# Fitting a nanobody to a Clostridiales transcriptional repressor

An exposed phenylalanine lay on a strand of the target, a transcriptional repressor from a Clostridiales bacterium, with a lysine, a tyrosine and an acidic loop close by. All structures and binding effects described here, however plausible, were computed rather than measured.

Target sequence: MAKKLNNTENRKIILEIFQNSNKPLIVEEIVKIMFEKTGKKMILSTIYRNLKNMEDVGILKKTFNEDGSYMYILKGENSCKAEIECEKCHKTVEIQEDTLKEAEKTLEKLGFSLSENIHLKGECKNCKES

Starting nanobody: QVQLQESGGGLVQAGGSLRLSCAASERTLDDYVVGWFRQAPGREREFLAQIEWDDGETYYAESVKDRTTISRDNAKNTVYLEMNNLNADDTGIYFCAARWIGGGGGARGYTYWGQGTQVTVSS

This is the structural model for those sequences.
């Protein structure tokens, strides 16, 4: 029986795979990449359960391939994060995830959830008057 | 091993609806996706819809999603396909199939197949 990686090691390697990929991946692709990196053959169902757990806790997002197979990507990799754009110079800055936490709590009390794609507009300091 | 049996085919008037059933063996469908395909004469099998057995998540082919519903009944170990507004192009053999949830999609990814049920749409 080949040595199996524990779940913590599997999650670290899977996370690295997605951090080095800018596209969604299917389970079989992830297994191939893990074999290339570690030399260890992984059971597909074990990898799927790790991917499912990572999706459940919000690390990965599941989407569909055109053929109906499941694919995974880092949550926020191709989905919108919050960003702010200057209306004058069009400079765009990403807003850190925790910056909007208090706003999210308030909006949830009002019965709203923020979407995955939040695009704010304003005026940067450099474009304001001297 | 999963054994699949389709039923509910037959002759349907254009503009009408079909409702097909796919009964699975008593073996568990945990970690499986059940899908429906059809094959018109002289054409390749066409994916229509799939449903994840465990949590009921569905996925539909764009060409039919407006008029197609896939559902499951866990107690009866059965998957259903409903399709509305049928036309002559919907004539063909309809197949129920199953694949492991992490496998590839499309007909090539499905490992268990029913024998198919004929649906004929009269114009």
């Amino acid at each position: 029986m080949a040595k199996k990686l524990n779940n913590t090691e599997n999650r670290k390697i899977i996370l690295e795979i997605f951090q080095n990929s800018n596209k969604p991946l299917i389970v079989e692709e992830i297994v191939k990449i893990m074999f290339e990196k570690t030399g260890k053959k992984m059971i597909l169902s074990t990898i799927y359960r790790n991917l499912k757990n990572m999706e459940d806790v919000g690390i990965l997002k599941k989407t569909f391939n055109e053929d109906g197979s499941y694919m995974y990507i880092l949550k926020g990799e191709n989905s919108c994060k919050a960003e702010i754009e200057c209306e004058k110079c069009h400079k765009t800055v990403e807003i850190q995830e925790d910056t909007l936490k208090e706003a999210e709590k308030t909006l949830e009390k009002l019965g709203f959830s923020l979407s995955e794609n939040i695009h704010l507009k304003g005026e940067c300091k450099n474009c304001k008057e001297s | 091993q999963v054994q699949l049996q389709e039923s509910g085919g037959g002759l349907v008037q254009a503009g009408g609806s079909l409702r097909l059933s796919c009964a699975a063996s008593e073996r568990t469908l945990d970690d499986y996706v059940v899908g429906w395909f059809r094959q018109a004469p002289g054409r390749e099998r066409e994916f229509l819809a799939q449903i994840e057995w465990d949590d009921g998540e569905t996925y539909y082919a764009e060409s039919v999603k407006d008029r197609t519903t896939i559902s499951r009944d866990n107690a009866k170990n059965t998957v259903y396909l409903e399709m509305n507004n049928l036309n002559a192009d919907d004539t063909g053999i309809y197949f129920c199939a199953a694949r492991w949830i992490g496998g590839g999609g499309g007909a090539r990814g499905y490992t268990y197949w029913g024998q198919g049920t004929q649906v004929t749409v009269s114009s």

Numbering is sequential along each chain and follows no antibody scheme. Initially, the binder's CDR2 met that phenylalanine, F64, and its neighbours K62 and Y70. CDR3 reached the target's loop at D67 and G68 and its helix at L44, S45 and Y48. Each variant was built on the best design so far, the incumbent.

## Where CDR3 and CDR2 met the helix and strands

The CDR3 swap G102E presumably made the binder inferior to the starting design. The glycine had only grazed target V27 and E28, and the glutamate variant could not be placed reliably, so the contacts offered no explanation.

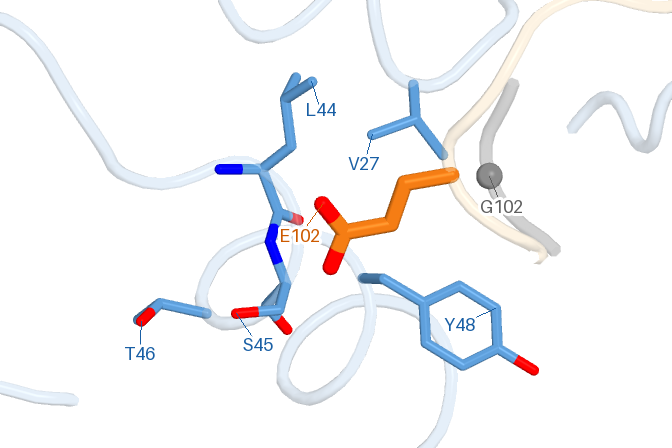
G102E laid onto the earlier pose, with the old side chain gray, the new one orange, and target residues including L44, S45 and Y48 blue. Only one of the repeated predictions is pictured each time, with dashes for its possible hydrogen bonds; only those that persist from model to model count as bonds in the text.

Against the incumbent, E57L with A107V likely won on binding, and both swaps were kept. In CDR2, E57 had formed a salt bridge with target K62 and rested against F64; leucine gave up the bridge and lay against both F64 and Y70. A hydrophobic side chain plausibly suited those two rings. CDR3 position 107 made no steady contact before or after, but its share of the gain could not be separated.

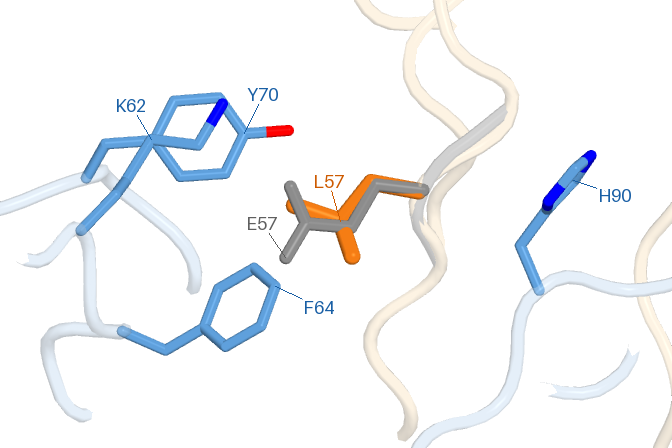
E57L near target K62, F64 and Y70, with the old binder laid onto the new pose.

Predicted binding after E52D, Y59H, W100F and G102L was worse than the incumbent's. Binder E52 had made polar contacts with target Y48, K62 and Y70, binder Y59 had covered target F64 and G68, and binder W100 had leaned on target V27, L44 and Y48. Shrinking all three while enlarging position 102 may have loosened the fit, though no dependable pose emerged to show it.

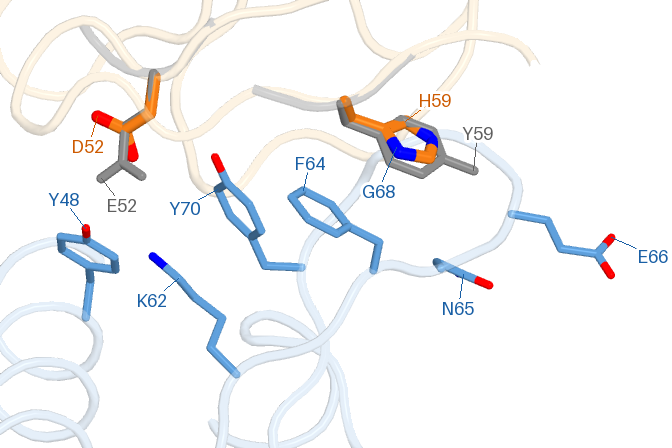
Y59H and E52D laid onto the earlier pose, near target Y48, K62, F64 and Y70.

E52D alone was about neutral for modelled binding and was not adopted. The shorter acid kept the salt bridge to target K62 and the hydrogen bond to Y70, but lost the one to Y48. Binder D55 also switched its salt bridge from target K52 to K62. Either acid apparently served at binder position 52.

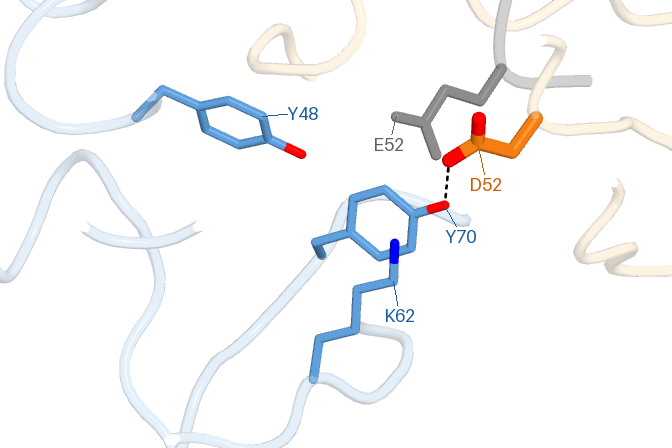
E52D beside target Y48, K62 and Y70.

## CDR3 between the acidic loop and the helix

Together, G102R, G103Y, G105E and G106P presumably left the binder far inferior to the incumbent. The first two glycines had only brushed the target, whereas G105 and G106 had hydrogen-bonded through their backbones to target D67. The variant had no trustworthy pose. Glycine allows backbone shapes that other residues resist, and proline lacks an amide hydrogen, so the loop may have lost its fit.

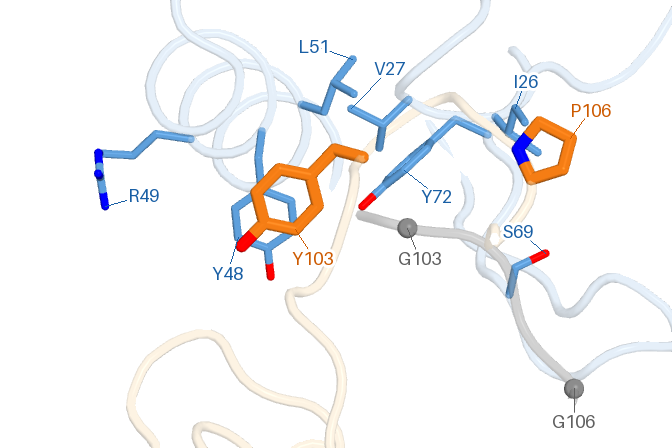
G103Y and G106P laid onto the earlier pose, with target V27, Y48, S69 and Y72.

G105Y by itself likely lost to the incumbent by a wide margin. The glycine's backbone had bonded to target D67, and with tyrosine the binder could not be positioned with confidence. This isolated position 105 as sensitive in this design, perhaps because that bond required a turn that a side chain disfavored.

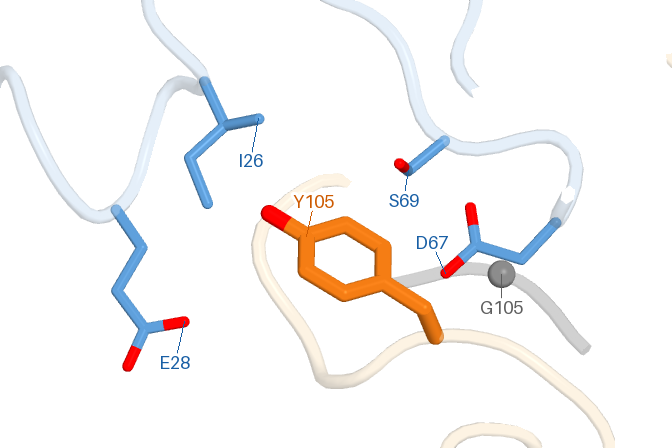
G105Y with target I26, E28, D67 and S69.

Computed binding after I101V was better than the incumbent's, and the valine was carried forward. Like isoleucine, it nestled against target Y48 and Y70, while binder E52 gained packing against Y70. Removing one methyl group from CDR3 may have let its neighbours settle around that ring.

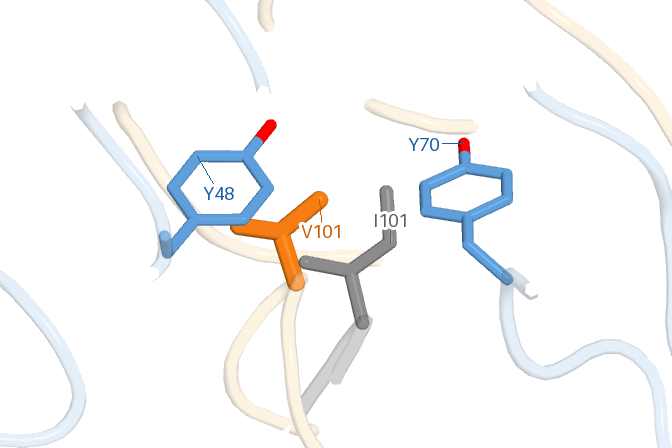
I101V against target Y48 and Y70.

The pair D55E and G105D was predicted to be strongly unfavorable for binding. In CDR2, D55 had only skimmed target K62, while binder G105 still held target D67 through its backbone. No reliable pose resulted. Losing the glycine was the natural suspect after G105Y, although D55E was never tested alone.

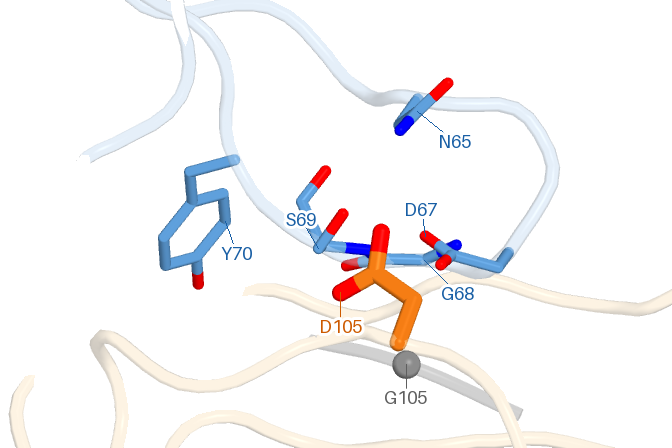
G105D laid onto the earlier pose, near target N65, D67, G68 and S69.

Combining D31P, Y59F, R99N and G105R presumably made binding far inferior to the incumbent's. D31 in CDR1 had hardly reached target Y48, but binder Y59, R99 and G105 had hydrogen-bonded to target E66, G68 and D67, respectively. Removing a hydroxyl, shortening the arginine and replacing the glycine could all have weakened the hold on that loop, though the pose was too uncertain to tell.

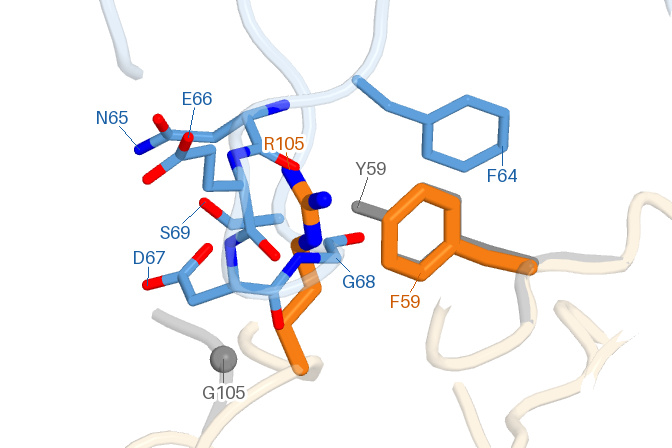
Y59F and G105R laid onto the earlier pose, along target F64 through S69.

G102E, retried on the incumbent that now carried V101, likely lost on binding again. Where glycine had lightly touched target V27 and Y48, glutamate lay along L44, S45 and Y48 of the helix. However, binder W100 lost its packing on target L44, and binder V101 its packing on target Y70. The new contacts seemingly cost more than they returned in this setting.

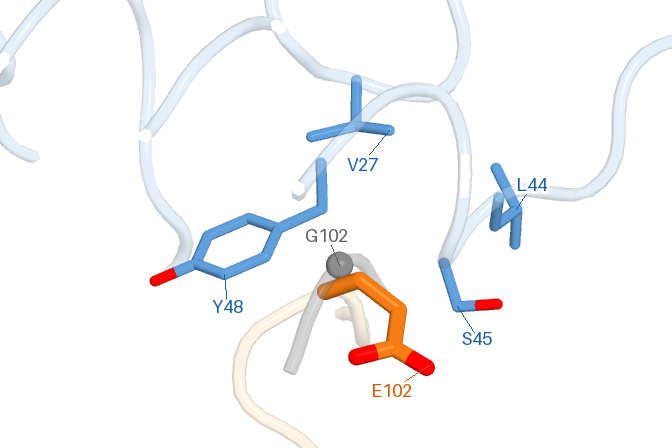
G102E among target V27, L44, S45 and Y48.

## The aromatic patch and its rim

Binding after V33I, E52D, Y59Q and T111E was expected to be better than the incumbent's, and all four swaps were retained. In CDR1, I33 reached target F64 and Y70, where valine had made no steady contact. Binder D52 preserved the glutamate's contacts, and E111 in CDR3, like the threonine, had no lasting partner. Binder Q59 stayed on target F64, but its hydrogen bond went to the backbone of N65 instead of E66.

The pose also shifted. Binder Q50 moved its packing from target G68 to F64, binder V101 left target Y70, and binder G105 lost its bond to target D67. Fuller coverage of F64 may have outweighed these losses and a new like-charge approach between binder D55 and target E55, but no single swap could be credited.

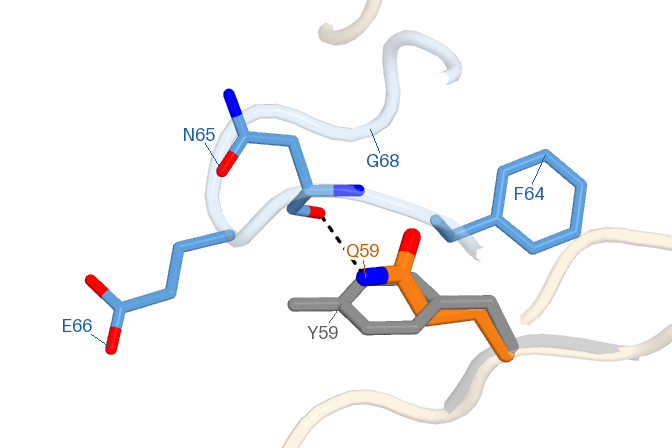
Y59Q near target F64, N65, E66 and G68, with the old binder laid onto the new pose.

The set V34I, G102E, G103N and G105D was favorable for predicted binding and became the incumbent. Binder E102 settled against target S45 and Y48 as binder W100 withdrew from them. Binder I34 and N103 had no steady partners, and D105 only grazed target D67. Meanwhile, binder V101 regained target Y70, and binder V107 formed a backbone hydrogen bond with target D67.

Both G102E and G105D had appeared in losing variants, so context evidently mattered. Position 105 may have become free to change once its backbone no longer held the target's loop, though the accompanying swaps could also have helped.

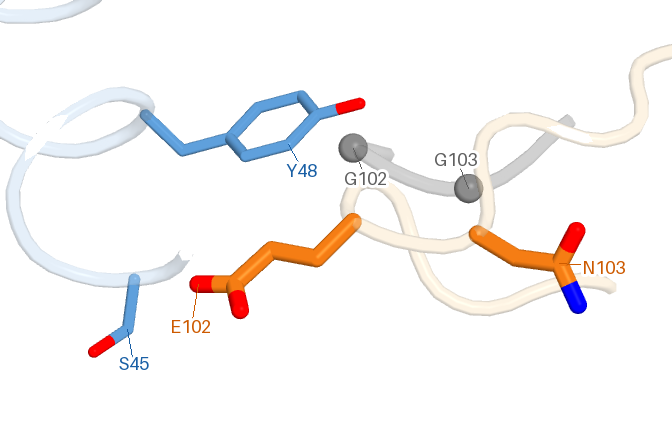
G102E and G103N with target S45 and Y48.

G106K presumably made the binder far inferior to this incumbent. The glycine had sat lightly against target D67, G68 and S69; lysine pressed on D67 and bonded to the backbones of E66 and D67. The pose moved, and binder D54 gained a salt bridge with target K52, but binder V107 lost its backbone bond to target D67. That loss or loop strain may have mattered, although the contacts did not readily explain so large a drop.

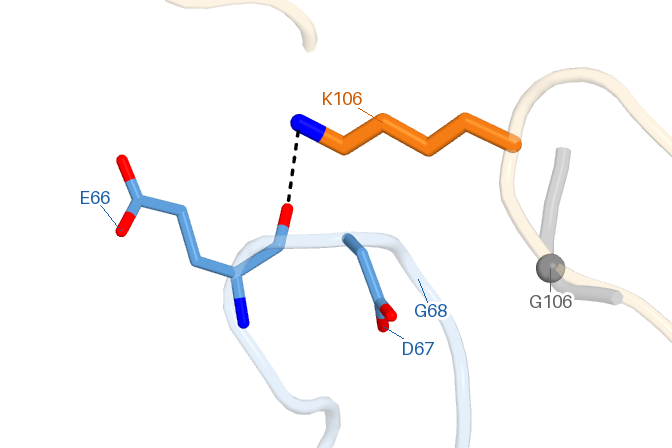
G106K beside target E66, D67 and G68, with the old binder laid onto the new pose.

Against the incumbent, the double reversion L57E and V107A likely lost heavily on binding. Binder L57 had spanned target K62, T63 and F64, and binder V107 had both packed against and bonded to target D67. No credible pose remained. The result agreed with the pair's earlier gain and suggested that their nonpolar packing mattered, again without separating the two.

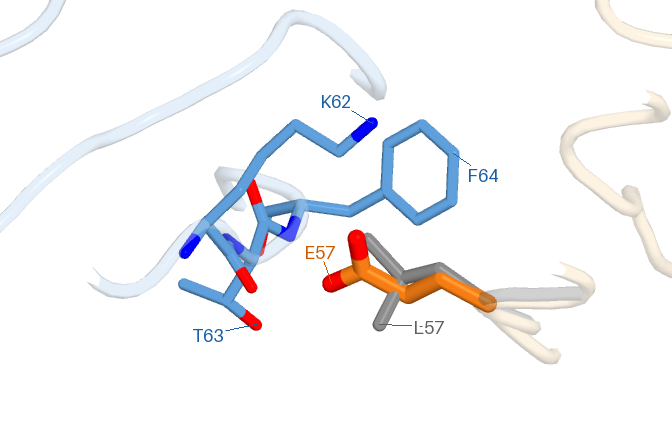
L57E laid onto the earlier pose, over target K62, T63 and F64.

Modelled binding after the CDR2 swaps D54W and Q59Y was worse than the incumbent's. Binder D54 had lacked a steady partner, and tryptophan merely brushed target K52 and D56. Tyrosine at binder position 59 kept target F64, added packing on E66 and G68, and moved the backbone hydrogen bond from N65 to E66. These contacts did not account for the loss, although a largely exposed tryptophan might have contributed.

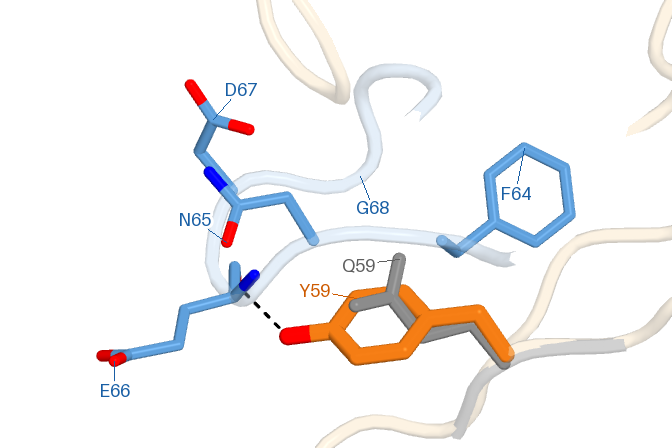
Q59Y near target F64, N65, E66 and G68, with the old binder laid onto the new pose.

## The interface as a whole

The best design carried V33I, V34I, E52D, E57L, Y59Q, I101V, G102E, G103N, G105D, A107V and T111E. It was predicted to bind far better than the starting nanobody, with moderate confidence in its modelled interface.

Final nanobody: QVQLQESGGGLVQAGGSLRLSCAASERTLDDYIIGWFRQAPGREREFLAQIDWDDGLTQYAESVKDRTTISRDNAKNTVYLEMNNLNADDTGIYFCAARWVENGDGVRGYEYWGQGTQVTVSS

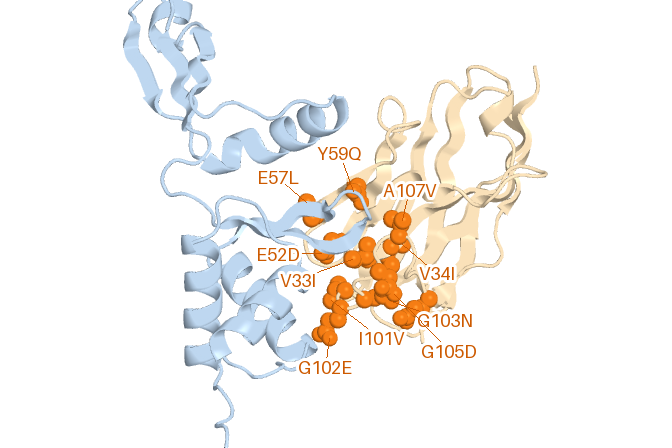
The whole final complex, with the target pale blue, the binder pale orange, and side chains that differ from the start as orange spheres.

The predictions favored a binder that covered target F64 and Y70 with aliphatic side chains: isoleucine at 33, leucine at 57 and valine at 101, the only swap to win alone. An acid of either length at binder position 52 paired with target K62 and bonded to Y70. Binder Q50, Q59 and R99 supplied hydrogen bonds to the target backbone at N65 and G68, while binder V107 held target D67. Glutamate at binder position 102 met the helix, but featured in a gain only after the pose had shifted and alongside other swaps.

The predictions disfavored replacing binder G106, replacing G105 while its backbone held target D67, and returning positions 57 and 107 together to glutamate and alanine. They also went against larger side chains at 102 and 106 when these, introduced alone, gained contacts at their neighbours' expense.